# Side-chain changes in a nanobody designed against CysO

The target was the sulfur carrier protein CysO from the Asgard group: MANVEIITFTRIKEIIGKKKFYYEANSIEDLLNSFFEKYGDILKDEILDNDGKIKKHYRIIVNGRNINILDGFRTKLNDGDMVALMPAIAGGN

The starting nanobody, numbered sequentially along its chain, was: QVQLVESGGGLAQAGGSLRLSCAASGRISSDGAVAWFRQPPGKEREFVAAGFVGIDFTYYADSVKGRFTISRDNAKNTVYLQMNSLKPEDTAVYYCAATDSDNFVEPSDYDYWGQGTQVTVSS

Computed backbone of the complex, before any changes:
């Protein structure tokens, strides 16, 4: 298990209750599944659409790169990685 | 178009401080990052720090964490880099850059660049 730093914002921060914390996960998929078990369907419904994709309102960034240019949900995590669950701000209406 | 102009470079002694400014003319996207890069003598341009318009998020290269702080004055459309505990290894030309990209740690992620400001740290 990799020990990674998680940074949350806006509604995700409100649901989880922490801005910045450490967490153990081997991949983005592992991380999200563990979060959904721990924080419940309210978090799952906030992050994922009905097709199981990340909502357009959110981005997942690993060490400054969107997982879309990495391996998506299969993106592997290493000790010391930083994972930000960021809102997309352009087009807020 | 966005134009970026850096200022505040100069000579400092090791352990000293400098504050760099990056004034933007034009609008930086609310999704976008404004970052500082540096190019040490004889080396490639390397990431230093990034901040975002519209969200409270900053990201730092490991080599500057705890010593440098990026900040923004929205009213002045200006980004700052506060550089404390300077080391001779911090000697470089410092560049301000802006991007709309979701990726923000590589020079190739950035669309707009300033001309750079020299920082020299003596031992």
């Amino acid at each position: 298990m990799a020990n990674v730093e998680i940074i949350t914002f806006t509604r995700i921060k409100e649901i989880i209750g922490k801005k910045k914390f450490y967490y153990e996960a081997n991949s983005i998929e592992d991380l999200l599944n563990s979060f959904f078990e721990k924080y419940g369907d309210i978090l799952k419904d906030e992050i994922l659409d009905n097709d199981g994709k990340i909502k357009k309102h959110y981005r997942i960034i690993v060490n400054g790169r969107n997982i879309n240019i990495l391996d998506g949900f299969r993106t592997k995590l290493n000790d010391g990685d930083m994972v930000a669950l960021m809102p997309a701000i352009a087009g807020g209406n | 178009q966005v134009q970026l102009v850096e200022s505040g470079g100069g000579l400092a002694q090791a352990g000293g401080s400098l504050r760099l400014s990056c004034a933007a003319s034009g609008r930086i996207s609310s999704d976008g990052a404004v970052a500082w890069f540096r190019q040490p003598p004889g080396k490639e341009r390397e990431f230093v720090a990034a901040g975002f318009v519209g969200i409270d998020f900053t990201y730092y290269a490991d080599s500057v964490k705890g010593r440098f702080t990026i900040s923004r004055d929205n009213a002045k459309n200006t980004v700052y880099l506060q550089m404390n505990s300077l080391k001779p290894e911090d000697t470089a030309v410092y560049y301000c850059a802006a991007t709309d990209s979701d990726n923000f740690v590589e020079p190739s992620d950035y669309d707009y660049w300033g001309q750079g400001t020299q920082v020299t740290v003596s031992s």

All structures and effects on binding described here were computed with a model, and none was measured.

## Variant 1: D102R

Changing D102 in the nanobody's CDR3 to arginine was predicted to diminish binding greatly. In the starting design, which served as the first template, this aspartate formed a salt bridge with target R59 and a hydrogen bond with target N66. With arginine, the model could not place the nanobody reliably, probably because one positive charge now faced another.

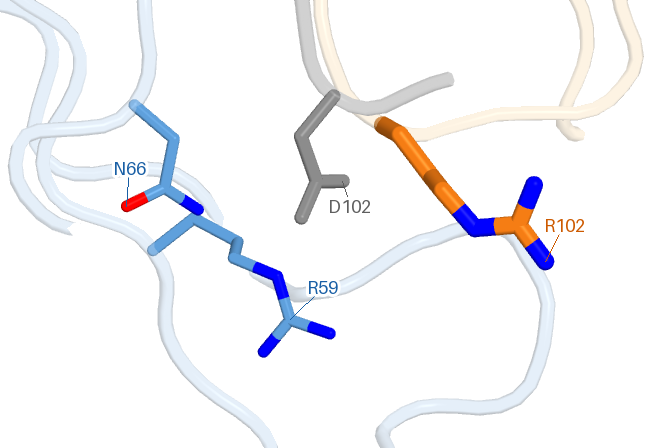
D102R beside target R59 and N66, with the old side chain in gray, the new one in orange and the target's residues in blue. In every panel, a dashed line is a polar contact in that particular model; only those that persist from model to model count as bonds in the text.

## Variant 2: Y59K

With Y59K in CDR2, the nanobody was far less likely to bind, by the model. The tyrosine had rested against target N63 and M82, whereas the lysine variant had no dependable binding position. A flexible, charged chain is probably a poor substitute for a broad ring against a methionine.

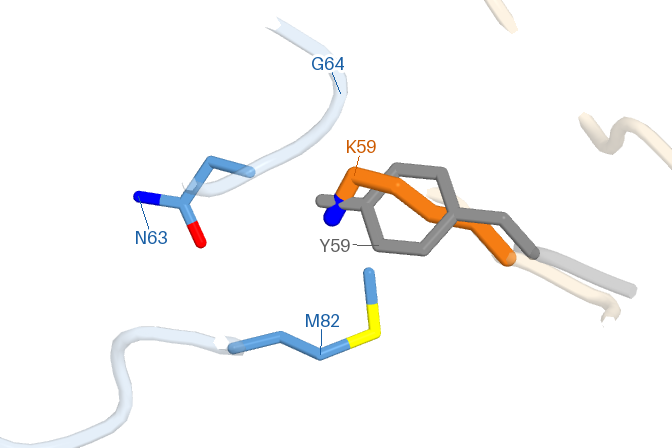
Y59K with target N63, G64 and M82.

## Variant 3: N103V

The CDR3 change N103V was expected to hurt. The asparagine had hydrogen-bonded to the backbone of target N66 and touched I69 in a target helix. Valine's side chain cannot form hydrogen bonds, which may explain why the variant's placement became uncertain.

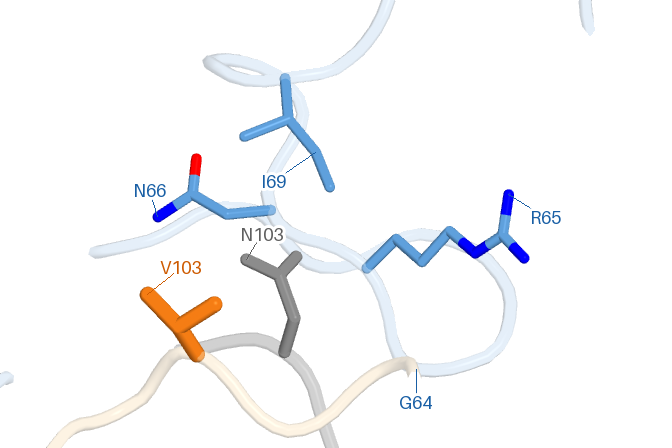
N103V superimposed on the earlier design's pose, with target G64, R65, N66 and I69.

## Variant 4: F52D and F57S

The modelled interface deteriorated sharply when F52D and F57S were made together in CDR2. F52 had contacted target M86, while F57 had covered target I7, F9, M82 and M86. No reliable complex emerged with the small polar replacements. Losing cover over this hydrophobic patch was a likely cause, though the cost could not be divided between the changes.

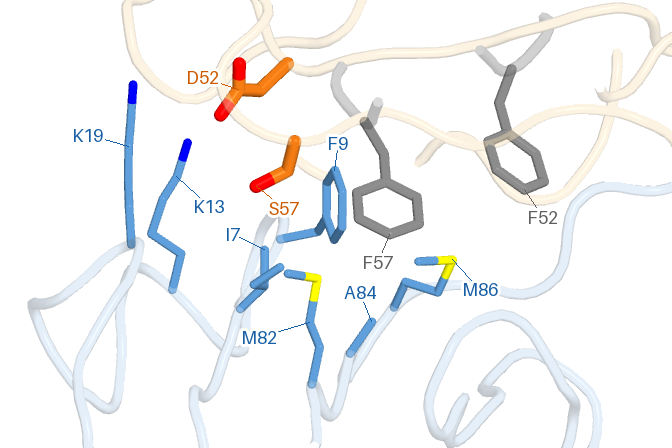
F52D and F57S with target residues including I7, F9, M82 and M86.

## Variant 5: I55L and D100M

Combining I55L in CDR2 with D100M in CDR3 was predicted to boost binding. I55 had touched target I89, but leucine, which branches farther from the backbone, met target F9 and P87 instead. D100 had lacked a consistent partner, and methionine reached target G91. Either new contact could have helped, and both changes entered the template.

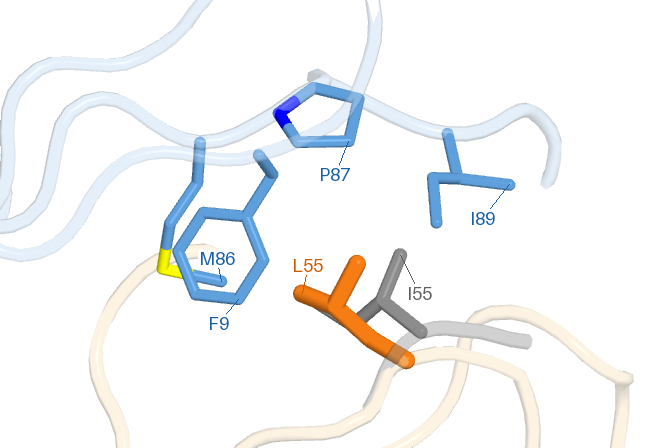
I55L with target F9, M86, P87 and I89.

## Variant 6: D102R

On the updated template, D102R was again predicted to be highly damaging. Without the aspartate's links to target R59 and N66, the model found no convincing arrangement. The changes at 55 and 100 evidently could not offset the charge reversal.

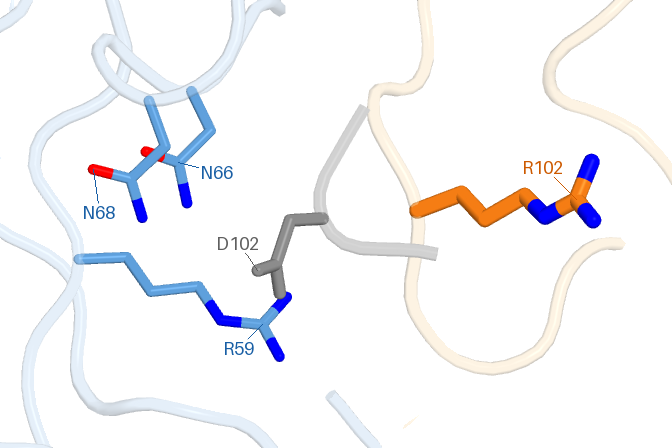
D102R with target R59, N66 and N68.

## Variant 7: L55Y and Y59F

Pairing L55Y with Y59F in CDR2 made binding less likely, by the model. Y55 kept the leucine's contacts with target F9 and P87 and added M86, while F59 still met target N63 and M82. These contacts did not explain the decline, which could have come from the extra bulk at 55, the missing hydroxyl at 59, or both.

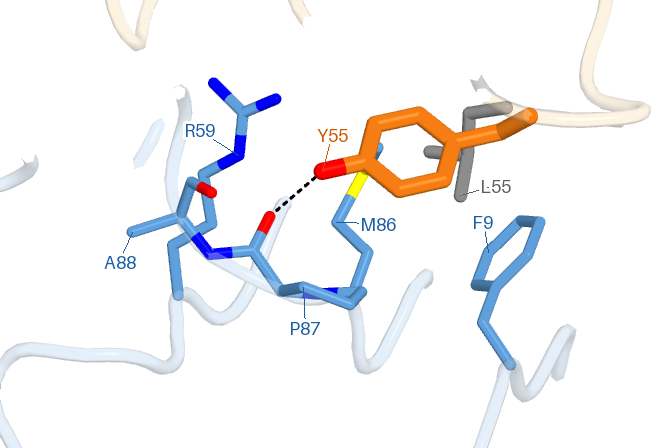
L55Y with target residues including F9, M86 and P87.

## Variant 8: E106D

The modelled interface improved greatly with E106D in CDR3. Glutamate had both leaned against target R65 and formed a salt bridge with it, whereas aspartate kept just the salt bridge. The contacts alone did not account for the gain, but a shorter, less flexible side chain may hold the charge in place at lower cost. D106 was carried into the template.

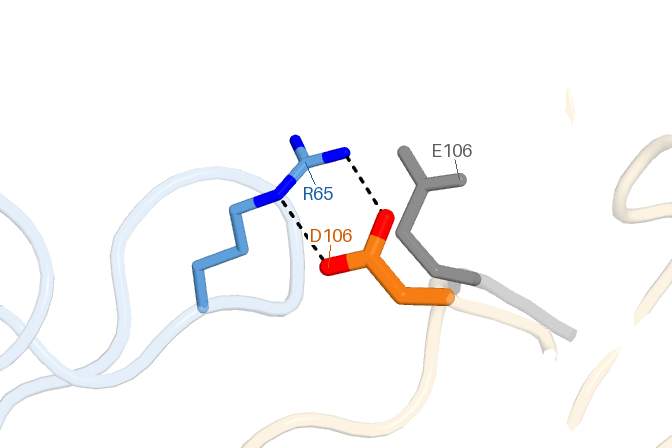
E106D with target R65.

## Variant 9: M100S

M100S in CDR3 was predicted to be tolerated, with little change either way. In this template the methionine only grazed target A90, G91 and G92, and serine was similarly marginal beside I89 and A90. The position seemed not to need a large hydrophobic side chain. The template kept M100.

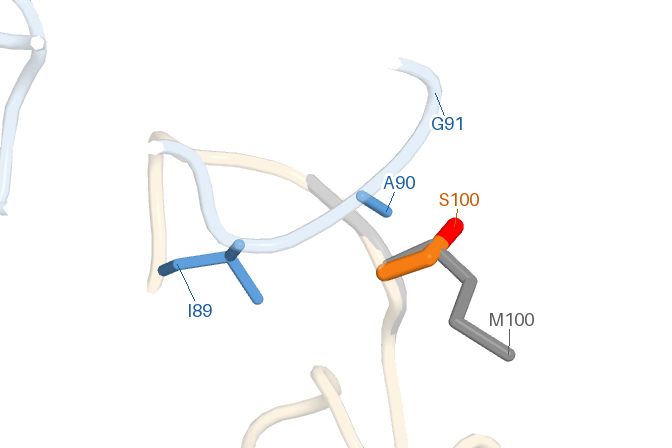
M100S with target I89, A90 and G91.

## Variant 10: S29V and F104Y

Together, S29V in CDR1 and F104Y in CDR3 were expected to hurt badly. Neither residue at 29 engaged the target consistently. Y104, like the phenylalanine, lay against target I61 and G64 and shared a backbone hydrogen bond with G64. The contacts therefore left the result unexplained. A hydroxyl may be unwelcome near I61, but an indirect effect of V29 was also possible.

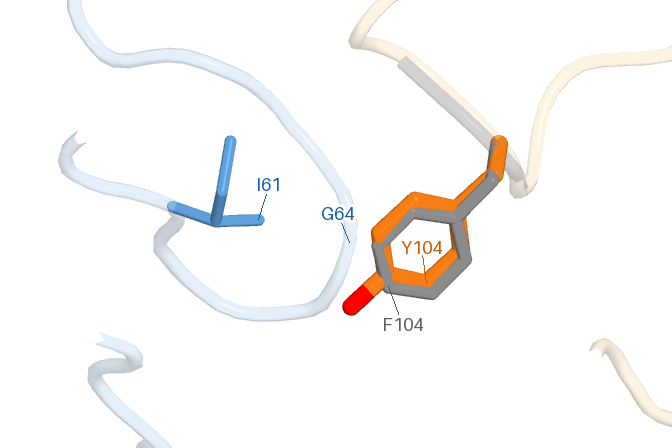
F104Y with target I61 and G64.

## Variant 11: D102L

Placing leucine at CDR3 position 102 was predicted to diminish binding severely. It made contact with target R59, I61 and M86, but gave up the aspartate's salt bridge to R59 and hydrogen bond to N66. Because leucine is uncharged, repulsion could not be the whole story at this position, and the aspartate's polar bonds appeared valuable in themselves.

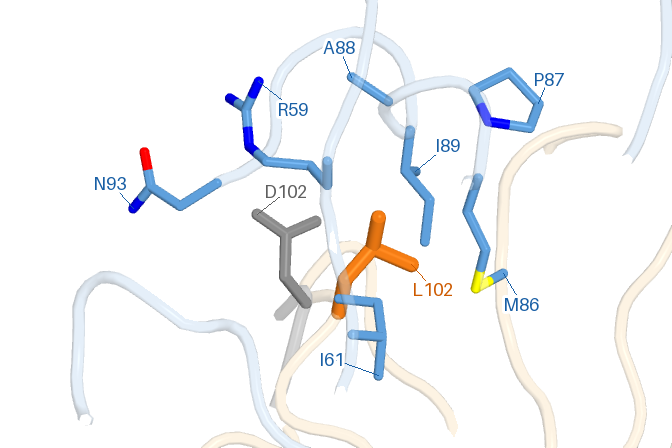
D102L with target residues including R59, I61 and M86.

## Variant 12: F104E

By the model, F104E in CDR3 left the nanobody much less likely to bind. The ring had sat against target I61 and G64, with its backbone bonded to G64, but the glutamate variant could not be positioned with confidence. A carboxylate is costly to strip of water and probably suited this nonpolar spot poorly.

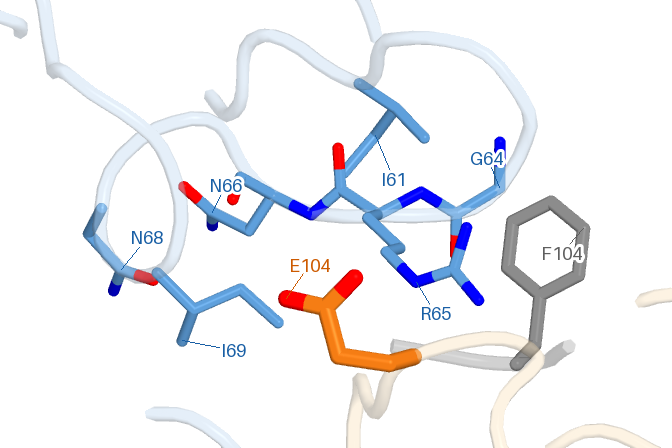
F104E superimposed on the earlier design's pose, with target residues including I61, G64 and R65.

## Variant 13: Y59Q

The CDR2 change Y59Q was predicted to be very damaging. The nanobody moved on the target, and its F57 lost contact with target I7. In place of the tyrosine's partners, target N63 and M82, glutamine touched A88 and hydrogen-bonded to the backbone of I89. As with lysine, losing the ring seemed to remove an anchor for the original orientation.

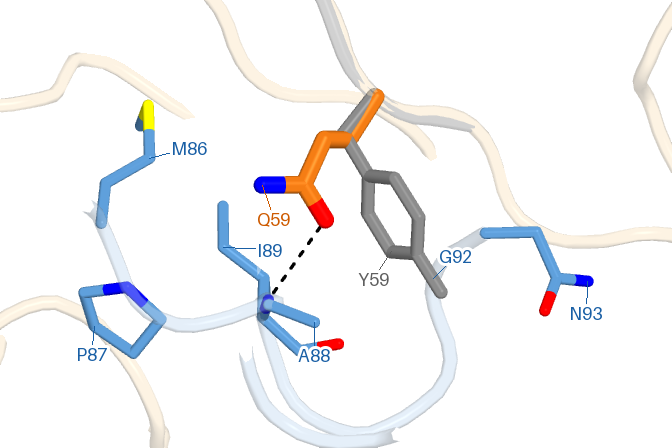
Y59Q with the old binder superimposed on the new pose, near target residues including A88 and I89.

## Variant 14: F52H

F52H in CDR2 was predicted to be advantageous. Phenylalanine had pressed against target M86 and I89, whereas histidine only brushed these and target R59. Elsewhere, nanobody D31 gained a salt bridge with target R59 and a hydrogen bond to the I89 backbone, and L55 reached I89, although F57 lost target I7. The smaller, more polar ring may have let its neighbours settle into better positions. H52 joined the template.

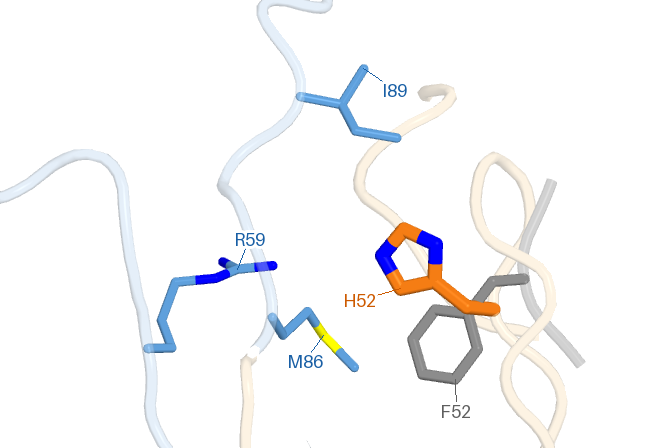
F52H with target R59, M86 and I89.

## Variant 15: D31R

The modelled interface deteriorated with D31R in CDR1. The aspartate had paired with target R59, touched A88 and I89, and bonded to the I89 backbone, while arginine merely skimmed I89. Nanobody H52, M100 and D102 gained contacts around target I89 and A90, but the contacts of L55 with I89, D56 with K19 and D102 with N66 were lost. A positive charge near target R59 may have been unfavorable.

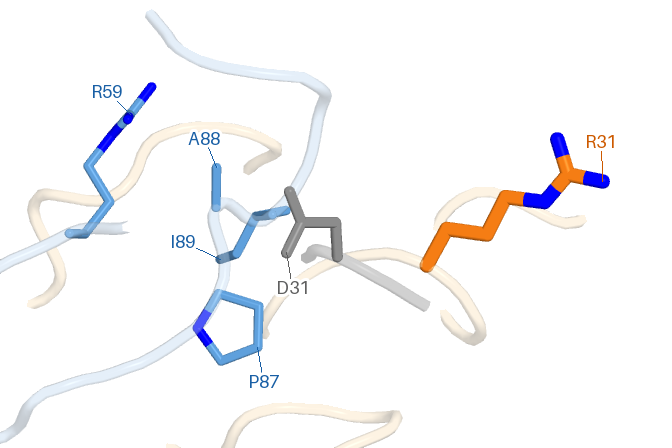
D31R with target R59, P87, A88 and I89.

## Variant 16: D31W

At the same CDR1 position, D31W was expected to make little difference. Tryptophan kept none of the aspartate's contacts. Nanobody L55, D56 and D102 lost the same contacts as with arginine, while H52 and D102 gained ones with target I89. The D31 salt bridge thus seemed dispensable, suggesting that arginine's charge had caused the previous decline. D31 stayed in the template.

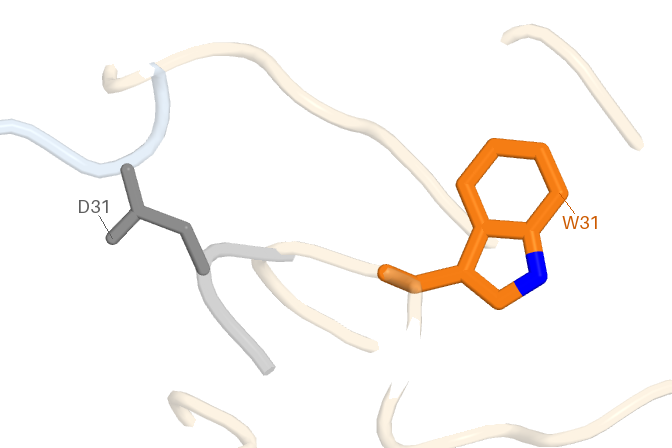
D31W with the old binder superimposed on the new pose and no target residue near enough to be drawn.

## Variant 17: G54L and D56L

Introducing G54L and D56L into CDR2 was predicted to diminish binding substantially. G54 had lightly touched target I89, and L54 found no lasting partner. The backbone of D56 had hydrogen-bonded to target K19, whereas L56 only grazed target F9. Nanobody D31 also lost its bonds to target R59 and I89, despite new contacts from D31, M100 and F104 along target residues 89 to 91. Either leucine might have disturbed the loop's shape.

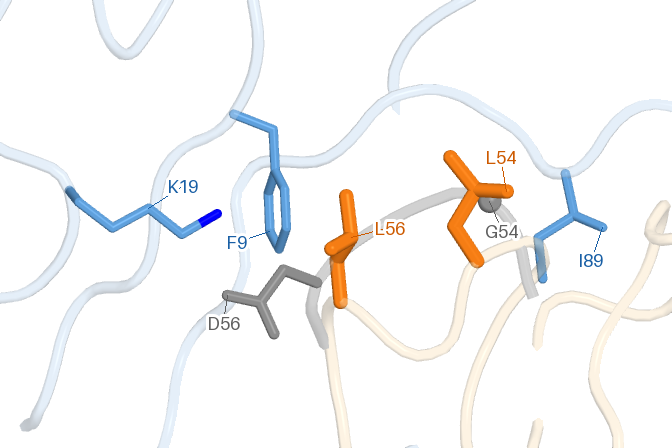
G54L and D56L with target F9, K19 and I89.

## Variant 18: H52Y and G54R

The CDR2 pair H52Y and G54R was expected to hurt. Tyrosine sat more firmly than histidine against target M86 and I89, while R54 lost the glycine's slight contact with I89. Nanobody F104 gained target I89, but D31 lost its bonds to target R59 and I89. A larger ring may have undone the benefit of histidine, or the loop may have needed its glycine; this variant could not distinguish the two.

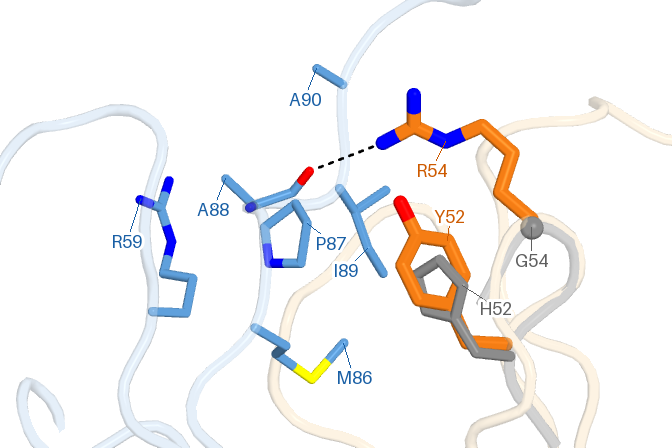
H52Y and G54R with target residues including R59, M86 and I89.

## Variant 19: D56H

D56H in CDR2 made the nanobody far less likely to bind, by the model. The backbone hydrogen bond to target K19 gave way to faint contacts with target F9 and K19. That bond had also vanished in D31W without a predicted penalty, so its loss was an incomplete explanation. The aspartate may have supported the loop's shape or offered a favorable charge near the lysine.

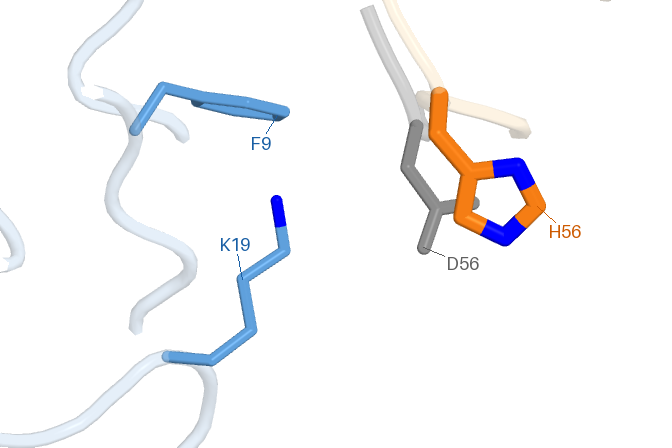
D56H with target F9 and K19.

## The resulting design

The best design overall was variant 14, which carried F52H, I55L, D100M and E106D. Its interface was modelled with confidence, and it was predicted to bind far better than the starting nanobody.

Its sequence was: QVQLVESGGGLAQAGGSLRLSCAASGRISSDGAVAWFRQPPGKEREFVAAGHVGLDFTYYADSVKGRFTISRDNAKNTVYLQMNSLKPEDTAVYYCAATMSDNFVDPSDYDYWGQGTQVTVSS

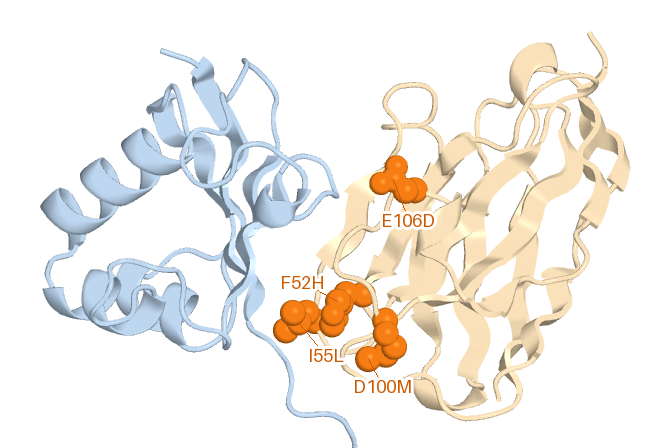
The whole final complex, with the target in pale blue, the nanobody in pale orange and the side chains that differ from the start as orange spheres.

## What CysO wants from a binder

The predictions favored short acidic side chains facing the target's arginines. Nanobody D102 paired with R59, and neither arginine nor leucine could replace it, while aspartate clearly outperformed glutamate at 106, opposite R65. Between them, the model preferred N103, able to bond to the backbone of target N66, and F104, with its nonpolar ring against target I61 and G64.

In CDR2, the favored design covered the target's hydrophobic strand residues and neighbouring F9. L55 lay against target F9, M86, P87 and I89, F57 against F9, M82, A84 and M86, and Y59 against N63, G64 and M82. The evidence for L55 and F57 came only from paired changes. Histidine was preferred to phenylalanine at 52, and aspartate to histidine at 56. Keeping G54 looked prudent, although it was never changed alone.

Nanobody positions 31 and 100 were more forgiving, accepting tryptophan and serine respectively. The predictions argued against positive charge near target R59, an acid at 104, and flexible polar side chains in place of the nanobody's Y59 ring.